# Designing a nanobody against ribosomal protein L14

The target is ribosomal protein L14 from Mesostigma viride.

Target sequence: MIPVGAVIKVIDNTGVRWVRCLKVLDRASRDGGSVGDRIVVSVLSSKPKEKLHIQKGEVKLALIVETKKELGRINGTRISFSQNGAVLLNAQGQILGTRILYPVTHELREKKLVKILSLAPSVV

Starting nanobody, numbered sequentially along the chain: QVQLQESGGGLVQPGGSLRLSCAASGSTSGILAMGWYRQVPGKERELVATISSQGYTNFADSARGRFTISRGNAKNTVYLQMNNLKPEDTAVYYCWSISDYRGLRKTWGQGTQVTVSS

Backbone model:
Amino acid sequence: MIPVGAVIKVIDNTGVRWVRCLKVLDRASRDGGSVGDRIVVSVLSSKPKEKLHIQKGEVKLALIVETKKELGRINGTRISFSQNGAVLLNAQGQILGTRILYPVTHELREKKLVKILSLAPSVV
Amino acid sequence: QVQLQESGGGLVQPGGSLRLSCAASGSTSGILAMGWYRQVPGKERELVATISSQGYTNFADSARGRFTISRGNAKNTVYLQMNNLKPEDTAVYYCWSISDYRGLRKTWGQGTQVTVSS
Repeated sequence: MIPVGAVIKVIDNTGVRWVRCLKVLDRASRDGGSVGDRIVVSVLSSKPKEKLHIQKGEVKLALIVETKKELGRINGTRISFSQNGAVLLNAQGQILGTRILYPVTHELREKKLVKILSLAPSVV
Repeated sequence: QVQLQESGGGLVQPGGSLRLSCAASGSTSGILAMGWYRQVPGKERELVATISSQGYTNFADSARGRFTISRGNAKNTVYLQMNNLKPEDTAVYYCWSISDYRGLRKTWGQGTQVTVSS
């Protein structure tokens, strides 16, 4: 669960490194966001040389791709990551970056986020 | 729909201070963040500062330590306190807001001129 106010690593190649969650969309969950949820974030840290020129403090849409919270699977296994991770979206909800830098989970397919799976180096 | 009205701009000497204000009206319940951009003629708009509806703030490096951003008690007004102003702070300052209205929607104010010169 990613609560409002949480600092999240950006795992795409947009040049943004860290963001802060301002609001969880989609499920209106009061406990926070999980993998596949869209969130509103503010940019806390970015690289100055990136093509998109995303400024510190900008407000963007993001998609939660990875969380530290364990995910249960039908076969009884559980998966989690060492940190929370998100990718940035444009105002229309489309992915801003062209690559995802870290592995993502197959559960994204169930949420119809196949484009994210295609941009990742591996799917676990 | 949100409407934004800026005030507080003007002419000030180097080292001086100004306080900009921005009042939001209309459908303000969906506002997620408000803040300030500035634009020098011939350049792109530059983010100056933001404040979220929960009170989280962020600043451009050029503004850090000299500017503060706050929200009024009624929550629909945002203030930018600008201290130790320099000639390079001369710009048109635009209030902006972002709301959850059919996706993320930005709204801009008309802008207020800030001029720092002796």

All the structures and effects we discuss are model predictions, untested at the bench.

## Mutant 1: S52G, F59L, I98V

We begin with three replacements in the binder, S52G, F59L and I98V, together predicted to be neutral. In CDR2, G52 gives up most of the serine's contact with target L22, while position 59 only grazes target K56 either way. In CDR3, V98 still reaches target V59. Framework D61 gains a salt bridge to K56, so losses and gains may cancel. The starting design remains our baseline, the best so far.

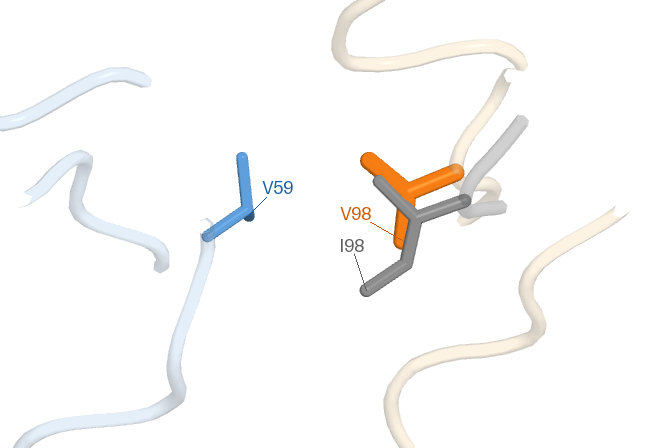
I98V beside target V59, with the old side chain in gray, the new one in orange and the target in blue. Only one of the repeated predictions is pictured each time, with dashes for its possible hydrogen bonds; the discussion ignores those that don't recur across predictions.

## Mutant 2: I98M

On its own, I98M makes no appreciable difference in silico. Methionine is longer and more flexible than isoleucine, but both offer a nonpolar surface to target V59, a strand residue. We keep the baseline.

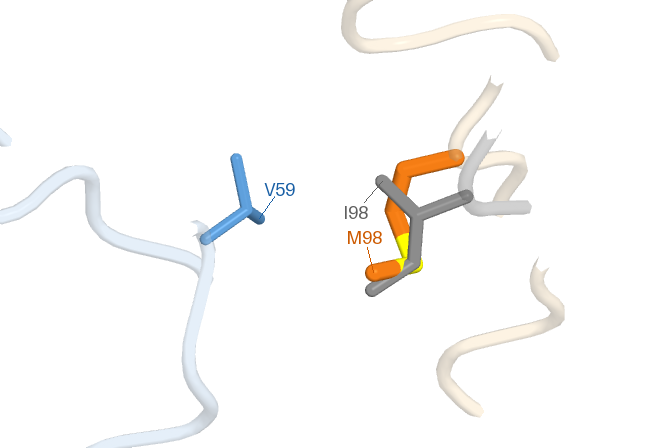
I98M with target V59.

## Mutant 3: I98V, L104R

Pairing I98V with L104R is predicted to be deleterious. The model finds no reliable pose, so we have only the old contacts to go on. Binder L104, in CDR3, rests against target V40 and L61, a hydrophobic patch where a charge would be costly to bury. Since mutant 1 tolerates I98V, arginine is the likelier culprit, though it is not tested alone.

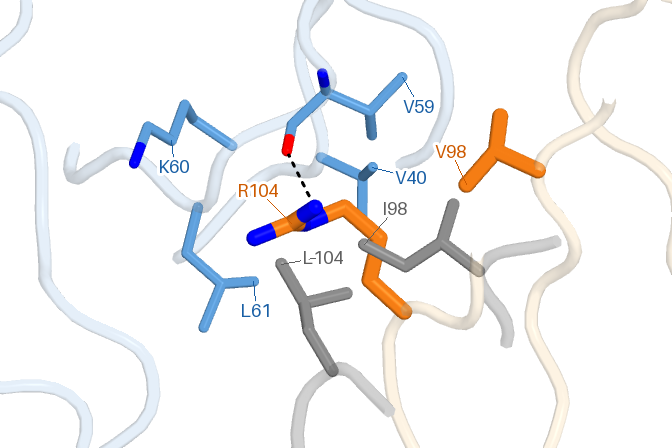
L104R and I98V with target V40, V59, K60 and L61.

## Mutant 4: S52L, Q54V, N58W

The CDR2 combination S52L, Q54V and N58W underperforms in silico. Again, the binder cannot be placed with confidence. The original polar side chains lie against target L22, V4 and G57, respectively. Leucine and tryptophan may be too bulky here, but we cannot separate the three effects.

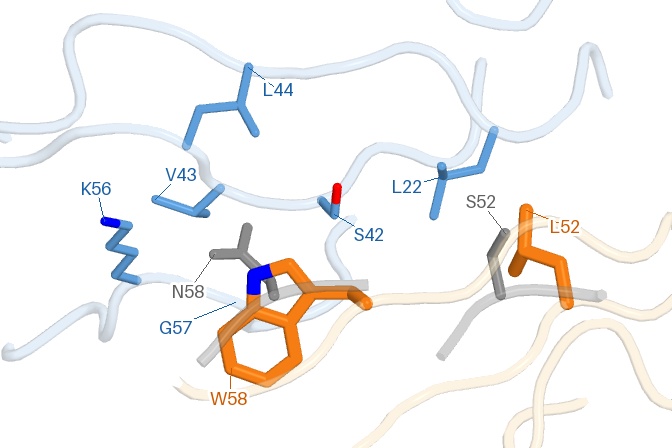
N58W and S52L with target L22, V43, L44, K56 and G57.

## Mutant 5: Y56K, I98L, D100S

With Y56K, I98L and D100S, the prediction is strongly deleterious. No convincing pose emerges. In the baseline, Y56 of CDR2 covers target G5 and R20, I98 meets target V59, and D100 of CDR3 forms a salt bridge with target K23. This mutant removes both the aromatic ring and the acid, and either loss could matter.

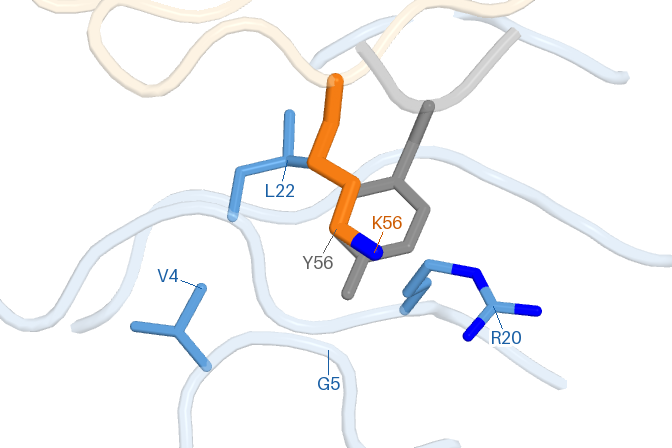
Y56K with target V4, G5, R20 and L22.

## Mutant 6: Y56K

Y56K alone also underperforms by a wide margin in silico. The pose is again unresolved, and this replacement could account for mutant 5 by itself. A flat tyrosine ring can lie close over target G5, which has no side chain, and alongside R20. Lysine lacks that flat face and would bring a positive charge near the arginine.

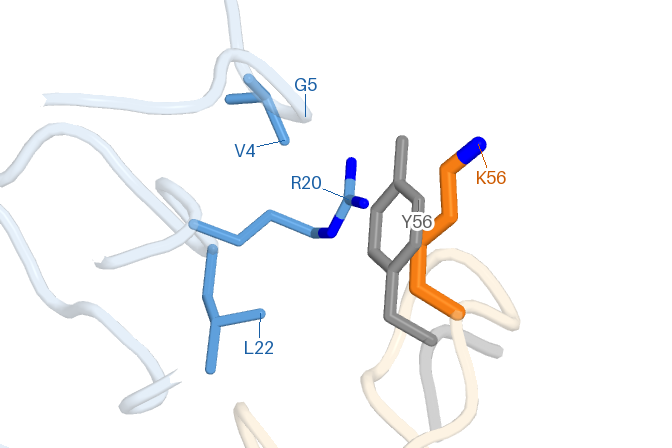
Y56K with target G5 and R20, along with V4 and L22.

## Mutant 7: L32I, A33V

In CDR1, L32I and A33V are together predicted to be beneficial. I32 keeps the leucine's contacts with target K23 and V40. V33 now sits against target V59, which alanine hardly reaches, and that added hydrophobic contact may explain the gain. It comes even though binder D100 loses its salt bridge to K23 and framework L47 loses a backbone hydrogen bond to target Q55. Both replacements enter the baseline.

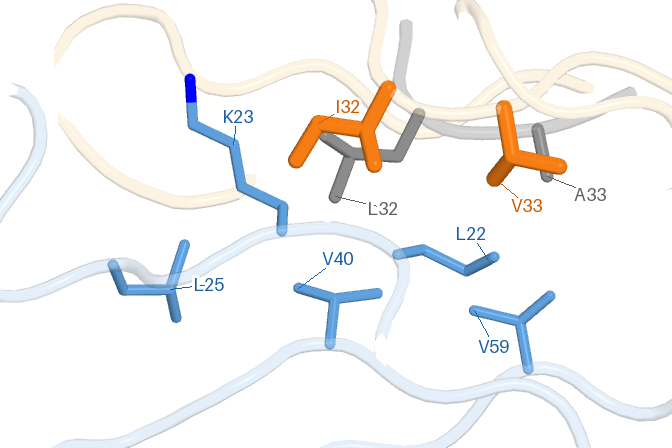
L32I and A33V with target L22, K23, V40 and V59.

## Mutant 8: I98M

We return to I98M, and this time it outperforms the baseline in silico. Position 98 touches target V59 before and after, but binder V33 gains a contact with target L22. Perhaps methionine helps the altered CDR1 settle against the target. Compare mutant 2: the same replacement can have a different value once other positions change. We carry M98 forward.

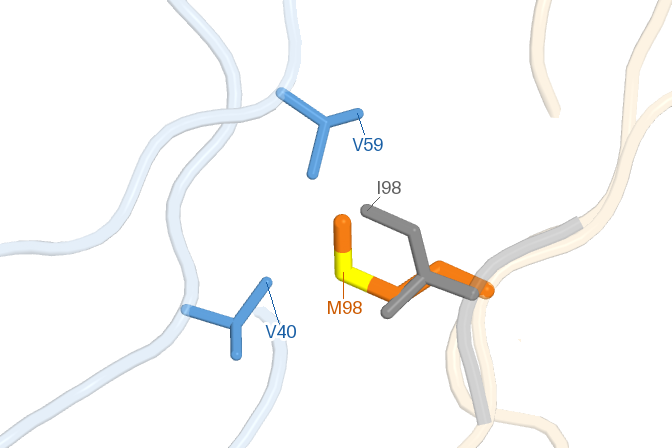
I98M with target V40 and V59.

## Mutant 9: S52I

S52I is predicted to be strongly deleterious. Isoleucine makes a fuller contact with target L22 than serine does, but binder V33 loses its own contact with that residue. A branched side chain may crowd this spot, which would fit the tolerated glycine in mutant 1 and the poor result with leucine in mutant 4. We keep serine.

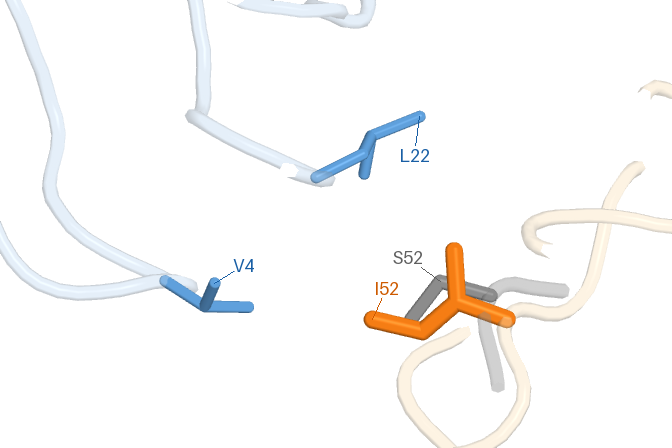
S52I with target V4 and L22.

## Mutant 10: S29D, N58L, D100E

The trio S29D, N58L and D100E outperforms the baseline in silico. Position 29, in CDR1, has no stable target contact in either form. N58 touches target G57 and hydrogen-bonds to the backbone of V43, whereas L58 lies against L44 and K56, whose long side chain offers nonpolar surface too. E100, longer than aspartate, restores the salt bridge to target K23 and reaches L25.

The neighbors adjust as well. Binder L47 meets K56, binder F59 makes a backbone hydrogen bond to it, and L104 reaches target V59, while I32 leaves K23 and V33 leaves V59. We cannot yet assign credit, and all three replacements join the baseline.

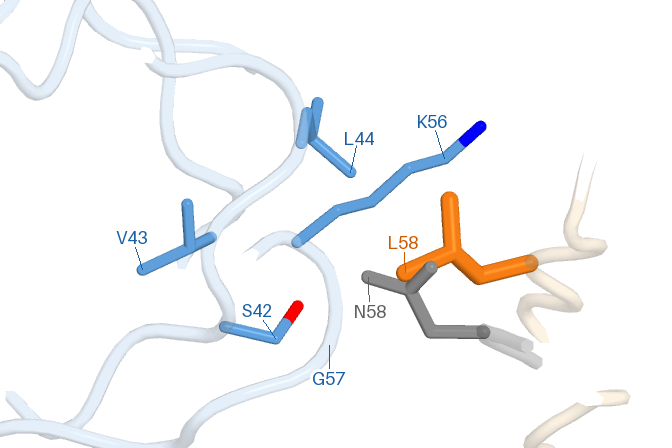
N58L with target V43, L44, K56 and G57.

## Mutant 11: I32L

Reverting with I32L is predicted to be neutral. Leucine keeps the contact with target V40 and adds L22 and K23, to no evident advantage. Either aliphatic side chain seems to serve, hinting that A33V matters more in mutant 7, although the background differs. I32 stays.

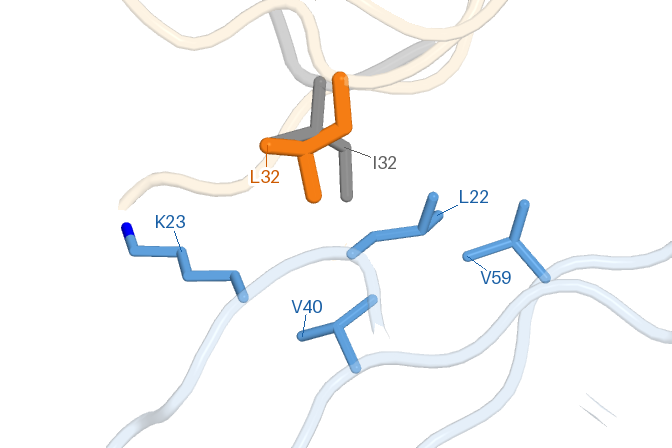
I32L with target L22, K23, V40 and V59.

## Mutant 12: E100W

E100W performs about as well as the baseline in silico. Tryptophan gives up the salt bridge but still touches target K23 and L25, and extends to L61. Binder I32 also regains K23. A broad nonpolar surface apparently compensates for the lost charge pair. We retain E100.

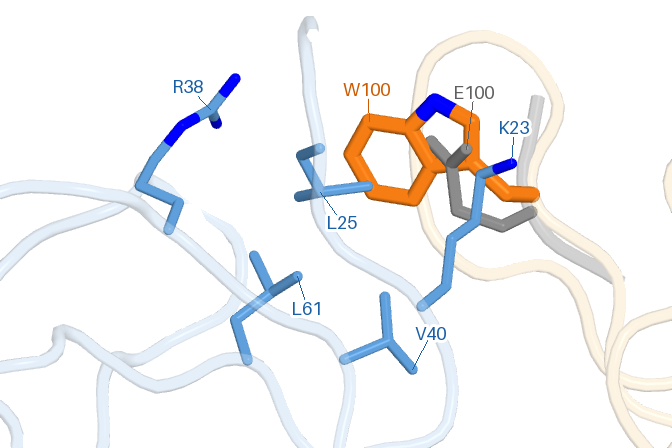
E100W with target K23, L25 and L61.

## Mutant 13: F59L

The prediction for F59L alone is deleterious. The backbone hydrogen bond to target K56 disappears, binder L47 loses K56, and L104 loses target V59 and K60, despite new contacts from I32, V33 and L58. Leucine has the same backbone atoms, so the ring probably acts indirectly, by holding this segment in position. Mutant 1 may tolerate F59L because the starting design lacks that bond.

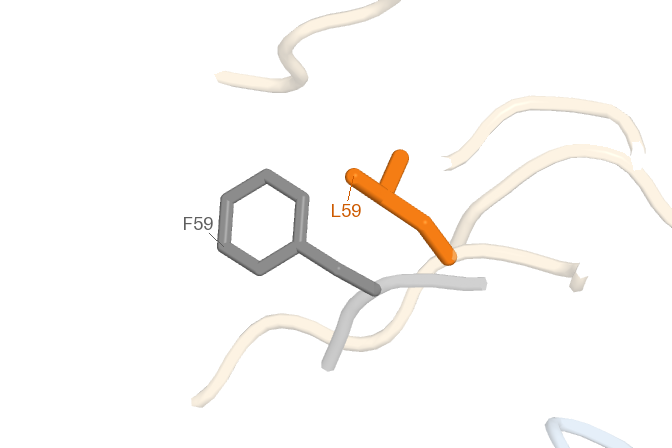
F59L, with no target residue near enough to be drawn.

## Mutant 14: D29S, L58N, M98I

Restoring three starting residues with D29S, L58N and M98I makes the design underperform badly in silico. N58 returns to target G57, leaving L44 and K56. Binder L47 and F59 lose their hold on K56, and L104 loses target V59. Position 98 still touches V59, and position 29 still has no lasting contact. The changes around K56 point toward L58, but mutant 8 suggests that losing methionine also costs something.

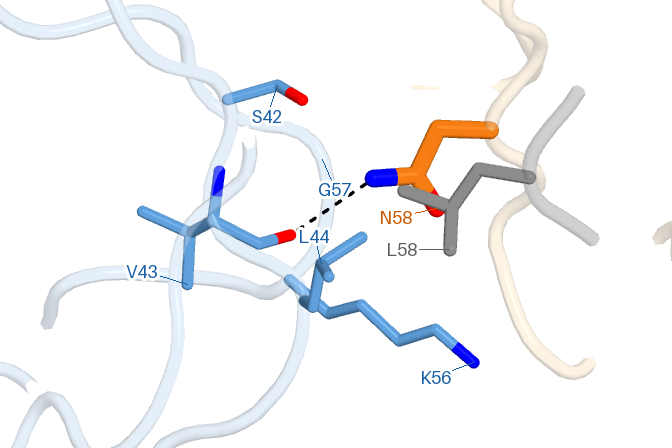
L58N with target V43, L44, K56 and G57.

## Mutant 15: L58H

L58H is predicted to be deleterious. Histidine touches target K56 and G57 but misses L44. As with asparagine, the contacts of binder L47 and F59 with K56 vanish, and here the salt bridge from E100 to K23 goes too. New contacts from I32, V33 and L104 do not make up for it. This single replacement suggests that a nonpolar side chain reaching L44 helps organize the wider interface.

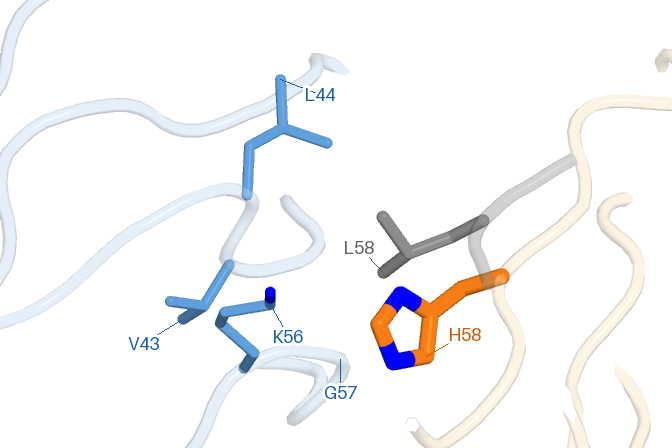
L58H with target V43, L44, K56 and G57.

## Mutant 16: Y56S

In silico, Y56S underperforms severely. The model offers no dependable pose. Serine keeps a hydroxyl but is too short to cover target G5 and R20. It is also uncharged, so taken with Y56K, it suggests that losing the ring is damaging even without charge repulsion.

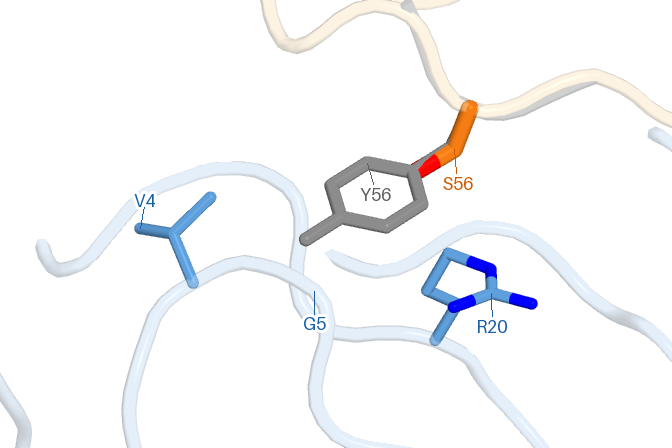
Y56S laid onto the baseline's pose, with target V4, G5 and R20.

## Mutant 17: V33I, F59V

Together, V33I and F59V are predicted to be deleterious. I33 keeps target L22 and adds V59, but valine at binder position 59 has no persistent target contact, and the hydrogen bond to K56 is gone. Binder L47 and L104 lose the same contacts as in mutant 13. That resemblance implicates the missing phenylalanine and leaves the effect of V33I open.

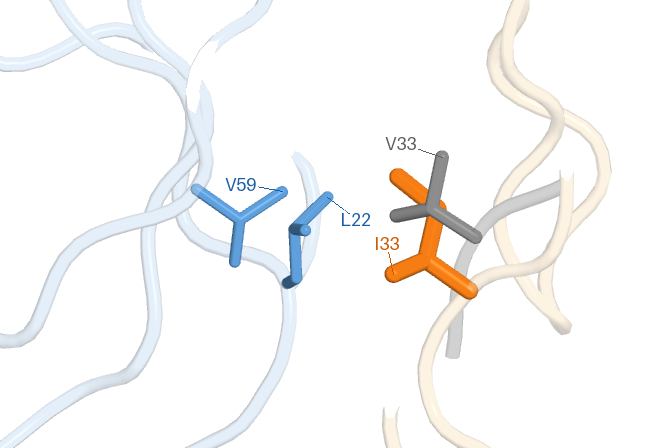
V33I with target L22 and V59.

## The resulting design

The best design overall is mutant 10, carrying S29D, L32I, A33V, N58L, I98M and D100E. It far outperforms the starting nanobody in silico, and its interface is modeled with confidence.

Final sequence: QVQLQESGGGLVQPGGSLRLSCAASGSTDGIIVMGWYRQVPGKERELVATISSQGYTLFADSARGRFTISRGNAKNTVYLQMNNLKPEDTAVYYCWSMSEYRGLRKTWGQGTQVTVSS

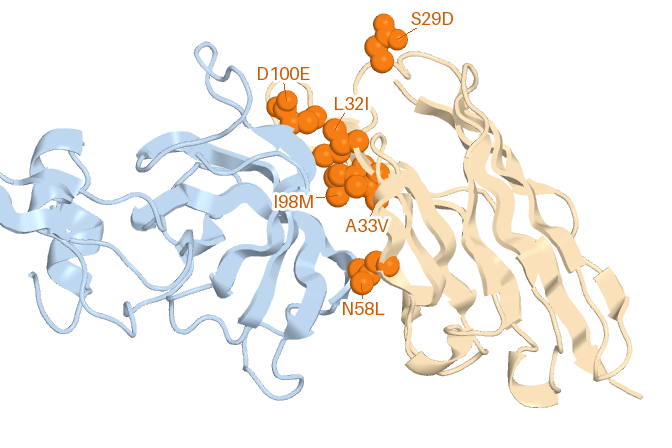
The final complex, with the target in pale blue, the binder in pale orange and side chains that differ from the start as orange spheres.

## What this target wants from a binder

The predictions favor nonpolar side chains across the target's strands: isoleucine or leucine at binder position 32 against V40, valine at 33 against L22, methionine at 98 against V59, and leucine at 104 against V40, V59, K60 and L61.

In CDR2, they favor tyrosine at 56 over target G5 and R20, with Q54 nearby against V4, and leucine at 58 against L44 and K56. Phenylalanine at 59 appears to support a backbone hydrogen bond to K56, which framework L47 and D61 also engage. At position 100, beside target K23 and L25, a glutamate salt bridge and a broad tryptophan contact do about equally well.

The predictions argue against removing the ring at 56 or 59, adding bulk at 52, putting a polar residue at 58 and, less certainly, placing a positive charge at 104. Extra contacts alone do not reliably help, so judge each replacement by what happens to its neighbors as well.